User: The target is 4a-hydroxytetrahydrobiopterin dehydratase from Haptophyta.

Target sequence: MPALPRWQLSEDNKLIRTRFVARDWAAAMRFFNGVSAIAEAEGHHPDLHLTNFREVSVELSTHAIGGLSLPDLVLAAKIDAIDVPLSAKWLKSPEGQPYASTPKTACPAAAD

Starting minibinder: PLSSEERLERFERYNLRVVQGQPLTKEEAREWRRDGRKVIRAMLKAFGIKPTKKLVRRFRKNHEREVRRKARRRR

The predicted pose of the binder on its target:
Amino acid sequence: MPALPRWQLSEDNKLIRTRFVARDWAAAMRFFNGVSAIAEAEGHHPDLHLTNFREVSVELSTHAIGGLSLPDLVLAAKIDAIDVPLSAKWLKSPEGQPYASTPKTACPAAAD
Amino acid sequence: PLSSEERLERFERYNLRVVQGQPLTKEEAREWRRDGRKVIRAMLKAFGIKPTKKLVRRFRKNHEREVRRKARRRR
């Protein structure tokens, strides 16, 4: 059904977010470096959170207008394509199901 | 009819022209707005979000505010 099921719209429709548990600290940091490259290229920067050394969340909103804009969705789609090793235990949990069932690498090959 | 990627690219080119203060013809402005609605609907669907008229209008309105803000900063 949806190609990007890992992202959820907030109840007030003002932001979109994803959360996952990385395999380890190094995987989380490589993910953030990948996000940094995309954010700089797009001129649009998400809120990034790292807690408990490997629990990652990404929140997207356009601060200047106090809500969601199309750049937020575009950036989320590009971030979703980053390959990140995840906690196997977390993937078996209900929270991990969107990451277990719809791998990002299903994106078209045209996106080298 | 354009692919989703081609439509996004055309939409982004129009956005850049508007931000840079380059005029759009009446037909180009219509195409810009049409491309915007289609891009927004496609993106919402990709995220599993129902693209209701209200939500699409909200995204379009927010986009217009963003483009106008960027254009003002370039003066």
């Amino acid at each position: 059904m949806p190609a990007l099921p890992r992202w959820q719209l907030s109840e007030d429709n003002k932001l979109i977010r994803t959360r996952f548990v990385a395999r380890d600290w190094a995987a989380a940091m490589r993910f953030f470096n990948g996000v940094s490259a995309i954010a700089e290229a797009e001129g649009h920067h998400p809120d990034l959170h790292l807690t408990n050394f490997r629990e990652v969340s990404v929140e997207l909103s356009t601060h200047a207008i106090g809500g969601l804009s199309l750049p937020d969705l575009v950036l989320a789609a590009k971030i979703d394509a980053i390959d990140v090793p995840l906690s196997a235990k977390w993937l078996k949990s209900p929270e991990g199901q969107p990451y277990a069932s719809t791998p990002k690498t299903a994106c078209p090959a045209a996106a080298d | 009819p354009l692919s989703s990627e081609e439509r996004l690219e055309r939409f982004e080119r129009y956005n850049l022209r508007v931000v840079q203060g380059q005029p759009l013809t009446k037909e180009e402005a219509r195409e810009w707005r049409r491309d915007g609605r289609k891009v927004i609907r496609a993106m919402l669907k990709a995220f599993g979000i129902k693209p209701t008229k209200k939500l699409v209008r909200r995204f379009r309105k927010n986009h217009e505010r963003e483009v106008r803000r960027k254009a003002r900063r370039r003066r």

Reply: All structures and outcomes here are model predictions, untested by experiment.

User: What happens on mutating the binder's Ala46 to Tyr, in helix 2?

Reply: Predicted affinity rises, and this mutant becomes the working design. Alanine makes a backbone hydrogen bond with target Leu4. Tyrosine instead rests against target Ala77, Asp80 and Cys107 and hydrogen-bonds to Asp80. In this setting, its ring and hydroxyl probably help by reaching surface that a methyl group cannot.

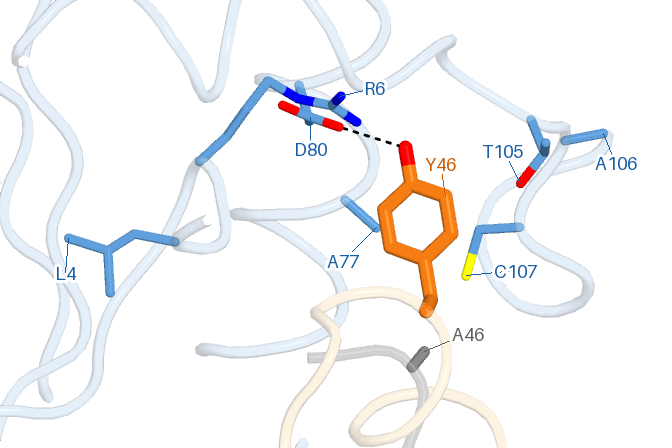
Ala46 to Tyr, with the old side chain gray, the new one orange and target residues, including Ala77, Asp80 and Cys107, blue. Here and below, any dashes link polar atoms that lie close in one sampled model; only those that persist from model to model count as bonds in the text.

User: How about Leu8 to Lys, Leu44 to Arg, Phe47 to Gln and Arg58 to Tyr together?

Reply: This mutant is far inferior by the score, with no reliable binding pose. In the working design, Leu44 and Phe47 both meet target Leu73, and Phe47 also reaches target Trp7, Ile16, Ala76 and Ala77. Charged or polar groups probably suit that greasy patch poorly, though no single mutation can be blamed.

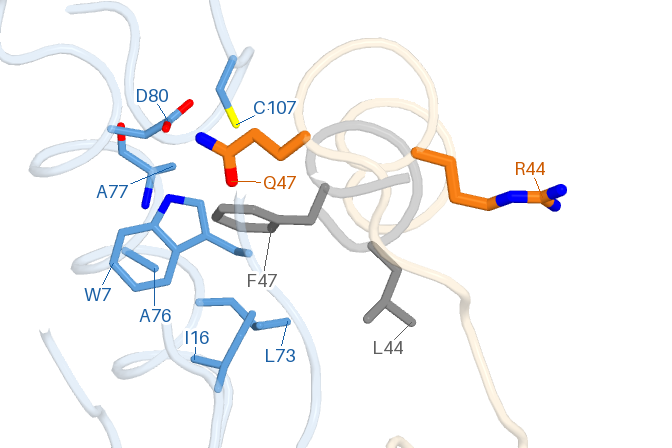
Phe47 to Gln and Leu44 to Arg, overlaid on the earlier pose near target Trp7, Ile16 and Leu73.

User: And Met43 to Gln alone?

Reply: Predicted affinity falls sharply. Met43, in helix 2, lies against target Leu73, Val74, Cys107 and Ala109, whereas the mutant cannot be placed with confidence. Glutamine is about as long as methionine, so the likely problem is burying a polar amide among hydrophobic neighbors.

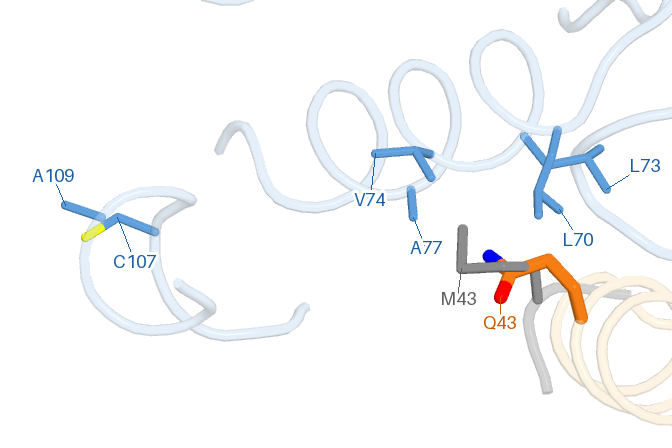
Met43 to Gln beside target Leu73, Val74, Cys107 and Ala109.

User: What does Phe11 to Trp do in helix 1?

Reply: It is superior by the score and is carried forward. Either ring touches target Leu70, so the reason is not obvious locally. Elsewhere, binder Ser4 and Ala42 gain contacts with the target's C-terminal tail, including a hydrogen bond from Ser4 to target Asp112, while some helix 2 packing is lost.

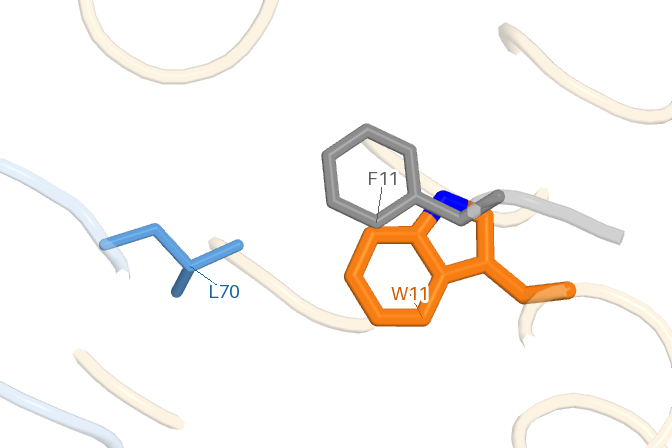
Phe11 to Trp next to target Leu70.

User: What about Ser4 to Leu, Trp11 to Met and Phe59 to Ile?

Reply: Predicted affinity rises, and all three enter the working design. The pose shifts, and binder Leu4 meets target Pro108 in place of serine's contacts with Ala110 and Asp112. Met11 stays on target Leu70. Ile59, in helix 3, keeps target Leu68, Ser69 and Leu73 but leaves Leu70. The binder may sit better overall, but the credit cannot be divided.

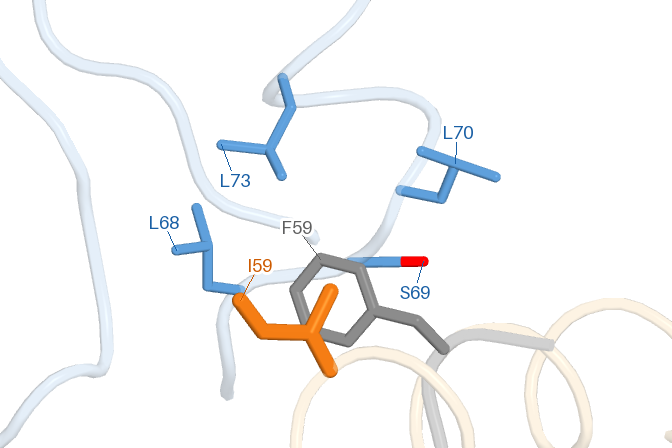
Phe59 to Ile among target Leu68, Ser69, Leu70 and Leu73.

User: Does Glu5 to Met change anything?

Reply: The score is essentially level, so Glu5 stays. This helix 1 glutamate only grazes target Pro108. Methionine settles against target Ala109, but binder Ile40 loses touch with target Leu70, and the exchange brings no net benefit.

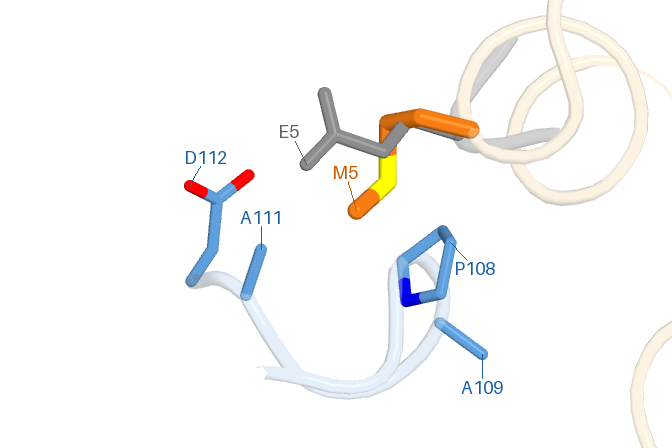
Glu5 to Met near target Pro108, Ala109 and Ala111.

User: What comes of Tyr46 to Asp, Phe47 to Val, Ile49 to Ala and Ile59 to Arg?

Reply: Predicted affinity falls steeply, and no dependable pose emerges. Valine and alanine shrink side chains that cover target Trp7, Leu9 and Ile16. Aspartate would face the like-charged target Asp80, and arginine would bring charge to target Leu68 and Leu73. Any of these could contribute.

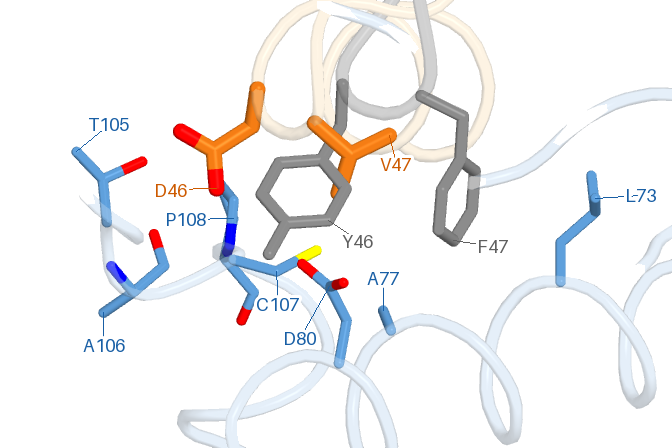
Phe47 to Val and Tyr46 to Asp, superimposed on the earlier pose by target Leu73, Ala77 and Asp80.

User: And Met43 to Leu, Tyr46 to Ile, Arg58 to His and Asn62 to Arg?

Reply: The combination is inferior by the score. Leu43 preserves the contacts with target Leu73 and Val74, and Arg62 keeps the hydrogen bond to the target's Leu68 backbone while adding Gly67. However, Ile46 gives up tyrosine's packing and its bond to target Asp80, and His58 loses a bond to the backbone of target Asp12. Those losses are plausible causes, though neither is isolated.

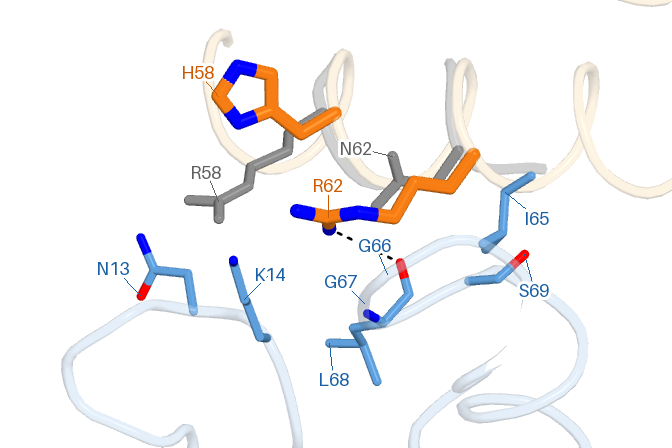
Asn62 to Arg and Arg58 to His, with target Asn13, Ile65, Gly67 and Leu68.

User: How does Ile59 to Ser fare?

Reply: There is a large fall in predicted affinity. Isoleucine fits against target Leu68, Ser69 and Leu73, while serine only skims that area, and binder Tyr46, Phe47 and Leu55 also lose contacts. This suggests that hydrophobic bulk here helps seat the wider interface.

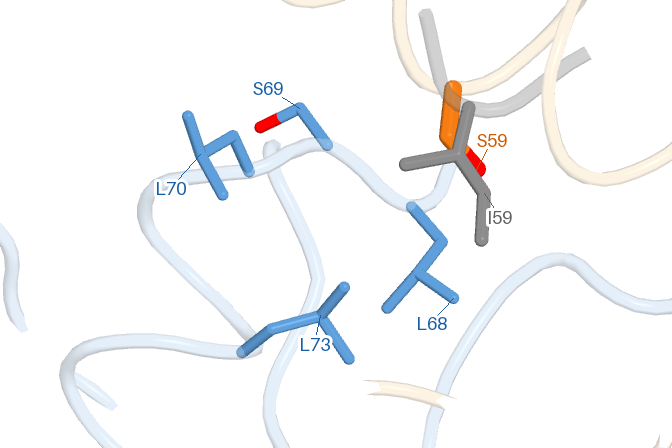
Ile59 to Ser facing target Leu68, Ser69 and Leu73.

User: What about Leu8 to Phe, Met11 to Trp and Arg65 to Glu?

Reply: By the score, this mutant is inferior to the working design. Phe8 reaches target Val74 and Ala109, where leucine hardly engages. Trp11 remains on target Leu70, and Glu65 meets target Ile65 more fully than arginine. Binder Arg58 loses its hydrogen bond to target Asp12, but the contacts offer no clear explanation.

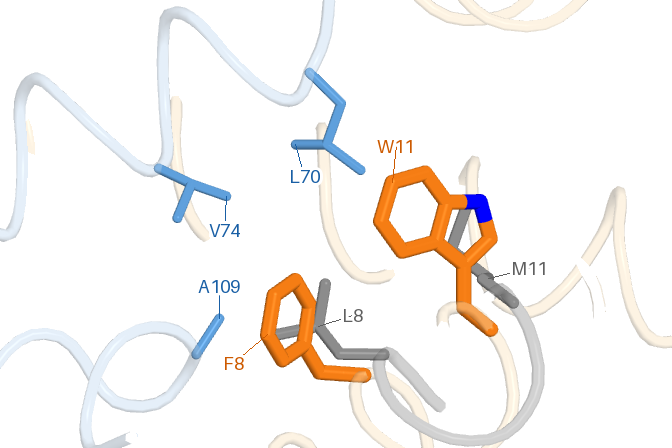
Leu8 to Phe and Met11 to Trp near target Leu70, Val74 and Ala109.

User: And Arg69 to Ile, late in helix 3?

Reply: Predicted affinity holds about steady, and Arg69 is retained. Both side chains lean on target Ala64, which suggests that this contact does not depend on a positive charge.

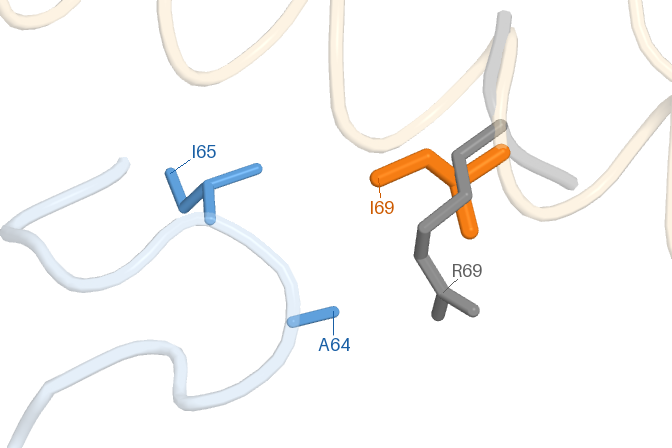
Arg69 to Ile beside target Ala64 and Ile65.

User: What follows from Leu8 to Met, Leu44 to Tyr and Glu66 to Gln?

Reply: The mutant is greatly inferior by the score, and its placement is uncertain. Leu8 and Glu66 make only glancing contacts beforehand, whereas Leu44 sits directly on target Leu73. A bulky, hydroxyl-bearing ring may not fit there, although the other mutations cannot be cleared.

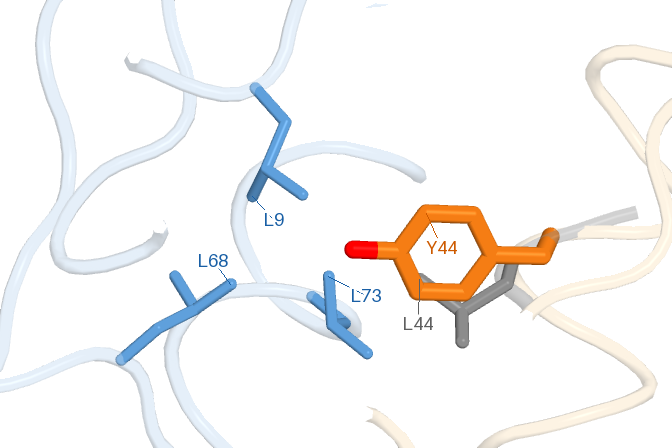
Leu44 to Tyr, laid over the earlier pose near target Leu9, Leu68 and Leu73.

User: How about Leu4 to Val, Leu44 to Gly, Ile59 to Pro and Arg65 to Lys?

Reply: Predicted affinity falls a long way, with no trustworthy pose. Leu44 and Ile59 normally meet target Leu73 from separate helices. Glycine removes one side chain, and proline tends to break helices, so both packing and fold may suffer. The changes near target Pro108 and Ile65 cannot be judged separately.

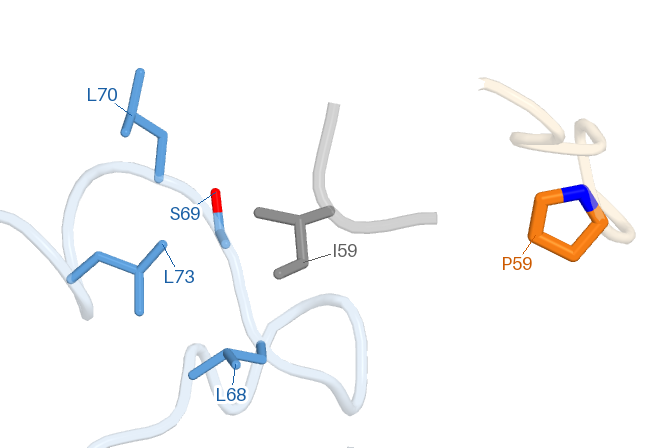
Ile59 to Pro, placed on the earlier pose beside target Leu68, Ser69 and Leu73.

User: What do Phe47 to Ile, Arg58 to Glu and Arg69 to Leu give?

Reply: They roughly tie with the working design and are not adopted. Ile47 holds target Trp7, Ala76 and Ala77 but lets go of Ile16 and Leu73, the latter now met by binder Ile40. Glu58 drops the bond to target Asp12, and Leu69 only brushes target Ala64. Position 47 apparently can manage without an aromatic ring.

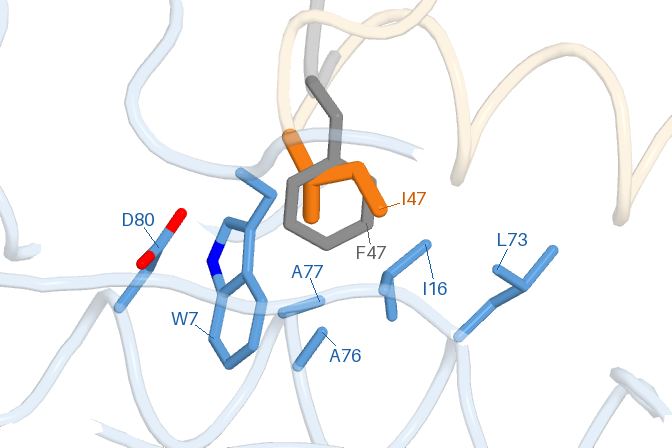
Phe47 to Ile among target Trp7, Ile16, Ala76 and Ala77.

User: And Leu8 to Val?

Reply: Predicted affinity is about unchanged, so Leu8 remains. Valine makes firmer contact with target Ala109, as does binder Leu4, while Arg58 loses its bond to target Asp12. Extra packing on this part of the tail seems to count for little.

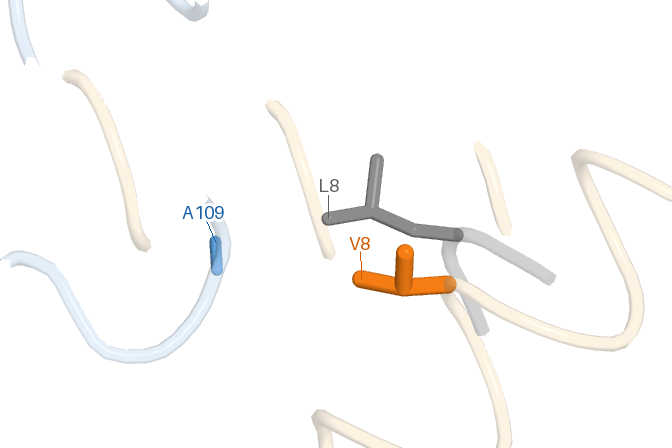
Leu8 to Val next to target Ala109.

User: What happens with Tyr46 to Phe, Ile49 to Met and Ile59 to Asn?

Reply: The result is much inferior by the score and lacks a credible pose. Phenylalanine has no hydroxyl to offer target Asp80, and methionine alters the loop residue covering target Leu9 and Ile16. Asparagine is a natural suspect, since polar serine alone is so costly at position 59, but that is an inference.

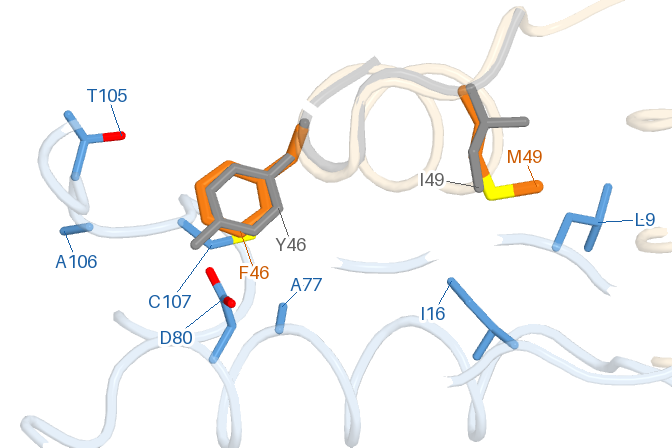
Tyr46 to Phe and Ile49 to Met, overlaid on the earlier pose near target Leu9, Ile16 and Asp80.

User: What about Gly36 to Ala, Met43 to Leu, Phe47 to Leu and Glu66 to Leu?

Reply: Predicted affinity rises, making this the working design. Leu66 lies against target Thr62 and Pro71, where glutamate scarcely engages the surface. Leu43 keeps target Leu73 and Val74, and Leu47 keeps phenylalanine's partners except target Ile16. Ala36, like glycine, has no lasting target contact but may stabilize helix 2. Added packing and a steadier helix could both help, though no mutation is isolated.

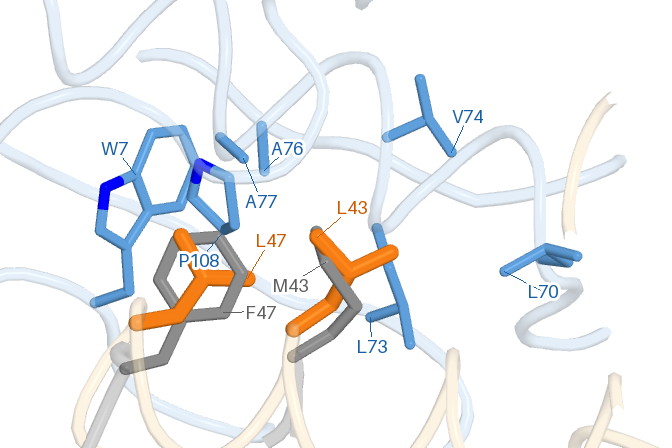
Phe47 to Leu and Met43 to Leu, with target Trp7, Leu73, Val74 and Ala77.

User: And Tyr46 to Ala on this design?

Reply: The score hardly moves, and Tyr46 stays. Tyrosine now touches target Ala77, Asp80 and Ala106 through Pro108 and hydrogen-bonds to the target's Thr105 backbone, while alanine makes no stable contact. The contacts do not explain the tie. Perhaps the remodeled interface depends less on tyrosine than the early one does.

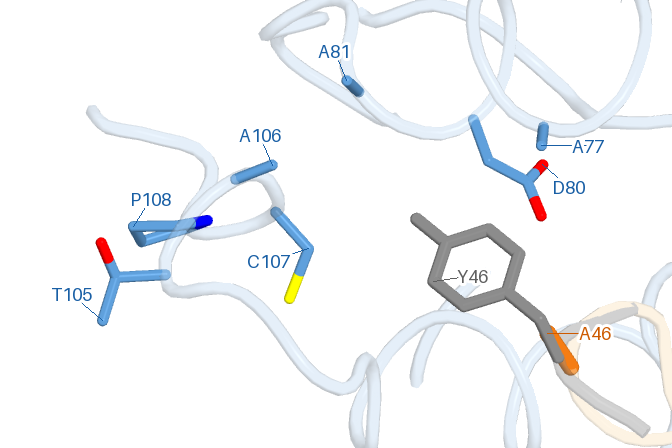
Tyr46 to Ala near target Ala77, Asp80, Thr105 and Cys107.

User: Which design is best overall?

Reply: The current working design, which is far superior to the start by the score and has a confidently predicted interface. Its net mutations are Ser4 to Leu, Phe11 to Met, Gly36 to Ala, Met43 to Leu, Ala46 to Tyr, Phe47 to Leu, Phe59 to Ile and Glu66 to Leu.

Final sequence: PLSLEERLERMERYNLRVVQGQPLTKEEAREWRRDARKVIRALLKYLGIKPTKKLVRRIRKNHERLVRRKARRRR

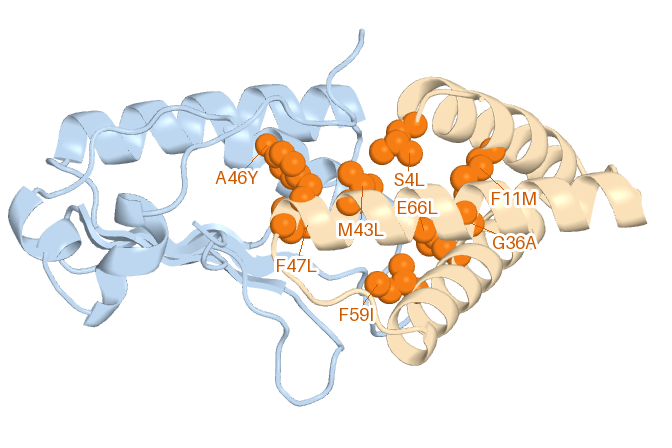
The final complex, with the target pale blue, the binder pale orange and side chains that differ from the start as orange spheres.

User: What does this target want from a binder?

Reply: The predictions favor a hydrophobic face covering target Leu70, Leu73 and Val74 and extending toward Trp7 and Leu9. The clearest requirements are at binder position 43, methionine or leucine, and position 59, a substantial nonpolar residue such as isoleucine. Combined mutants also support Leu44, Ile49 and leucine, isoleucine or phenylalanine at 47.

Around that core, the favored design places Met11 on target Leu70 and Leu66 on target Thr62 and Pro71, with Asn62 bonding to the target's Leu68 backbone. Tyr46 helps early but appears dispensable later, and single changes at binder positions 5, 8 and 69 make little difference.

Above all, the predictions argue against polar side chains at binder positions 43 and 59. Less directly, they disfavor charge, tyrosine or glycine at 44, small or polar residues at 47, and proline within the contacting helices.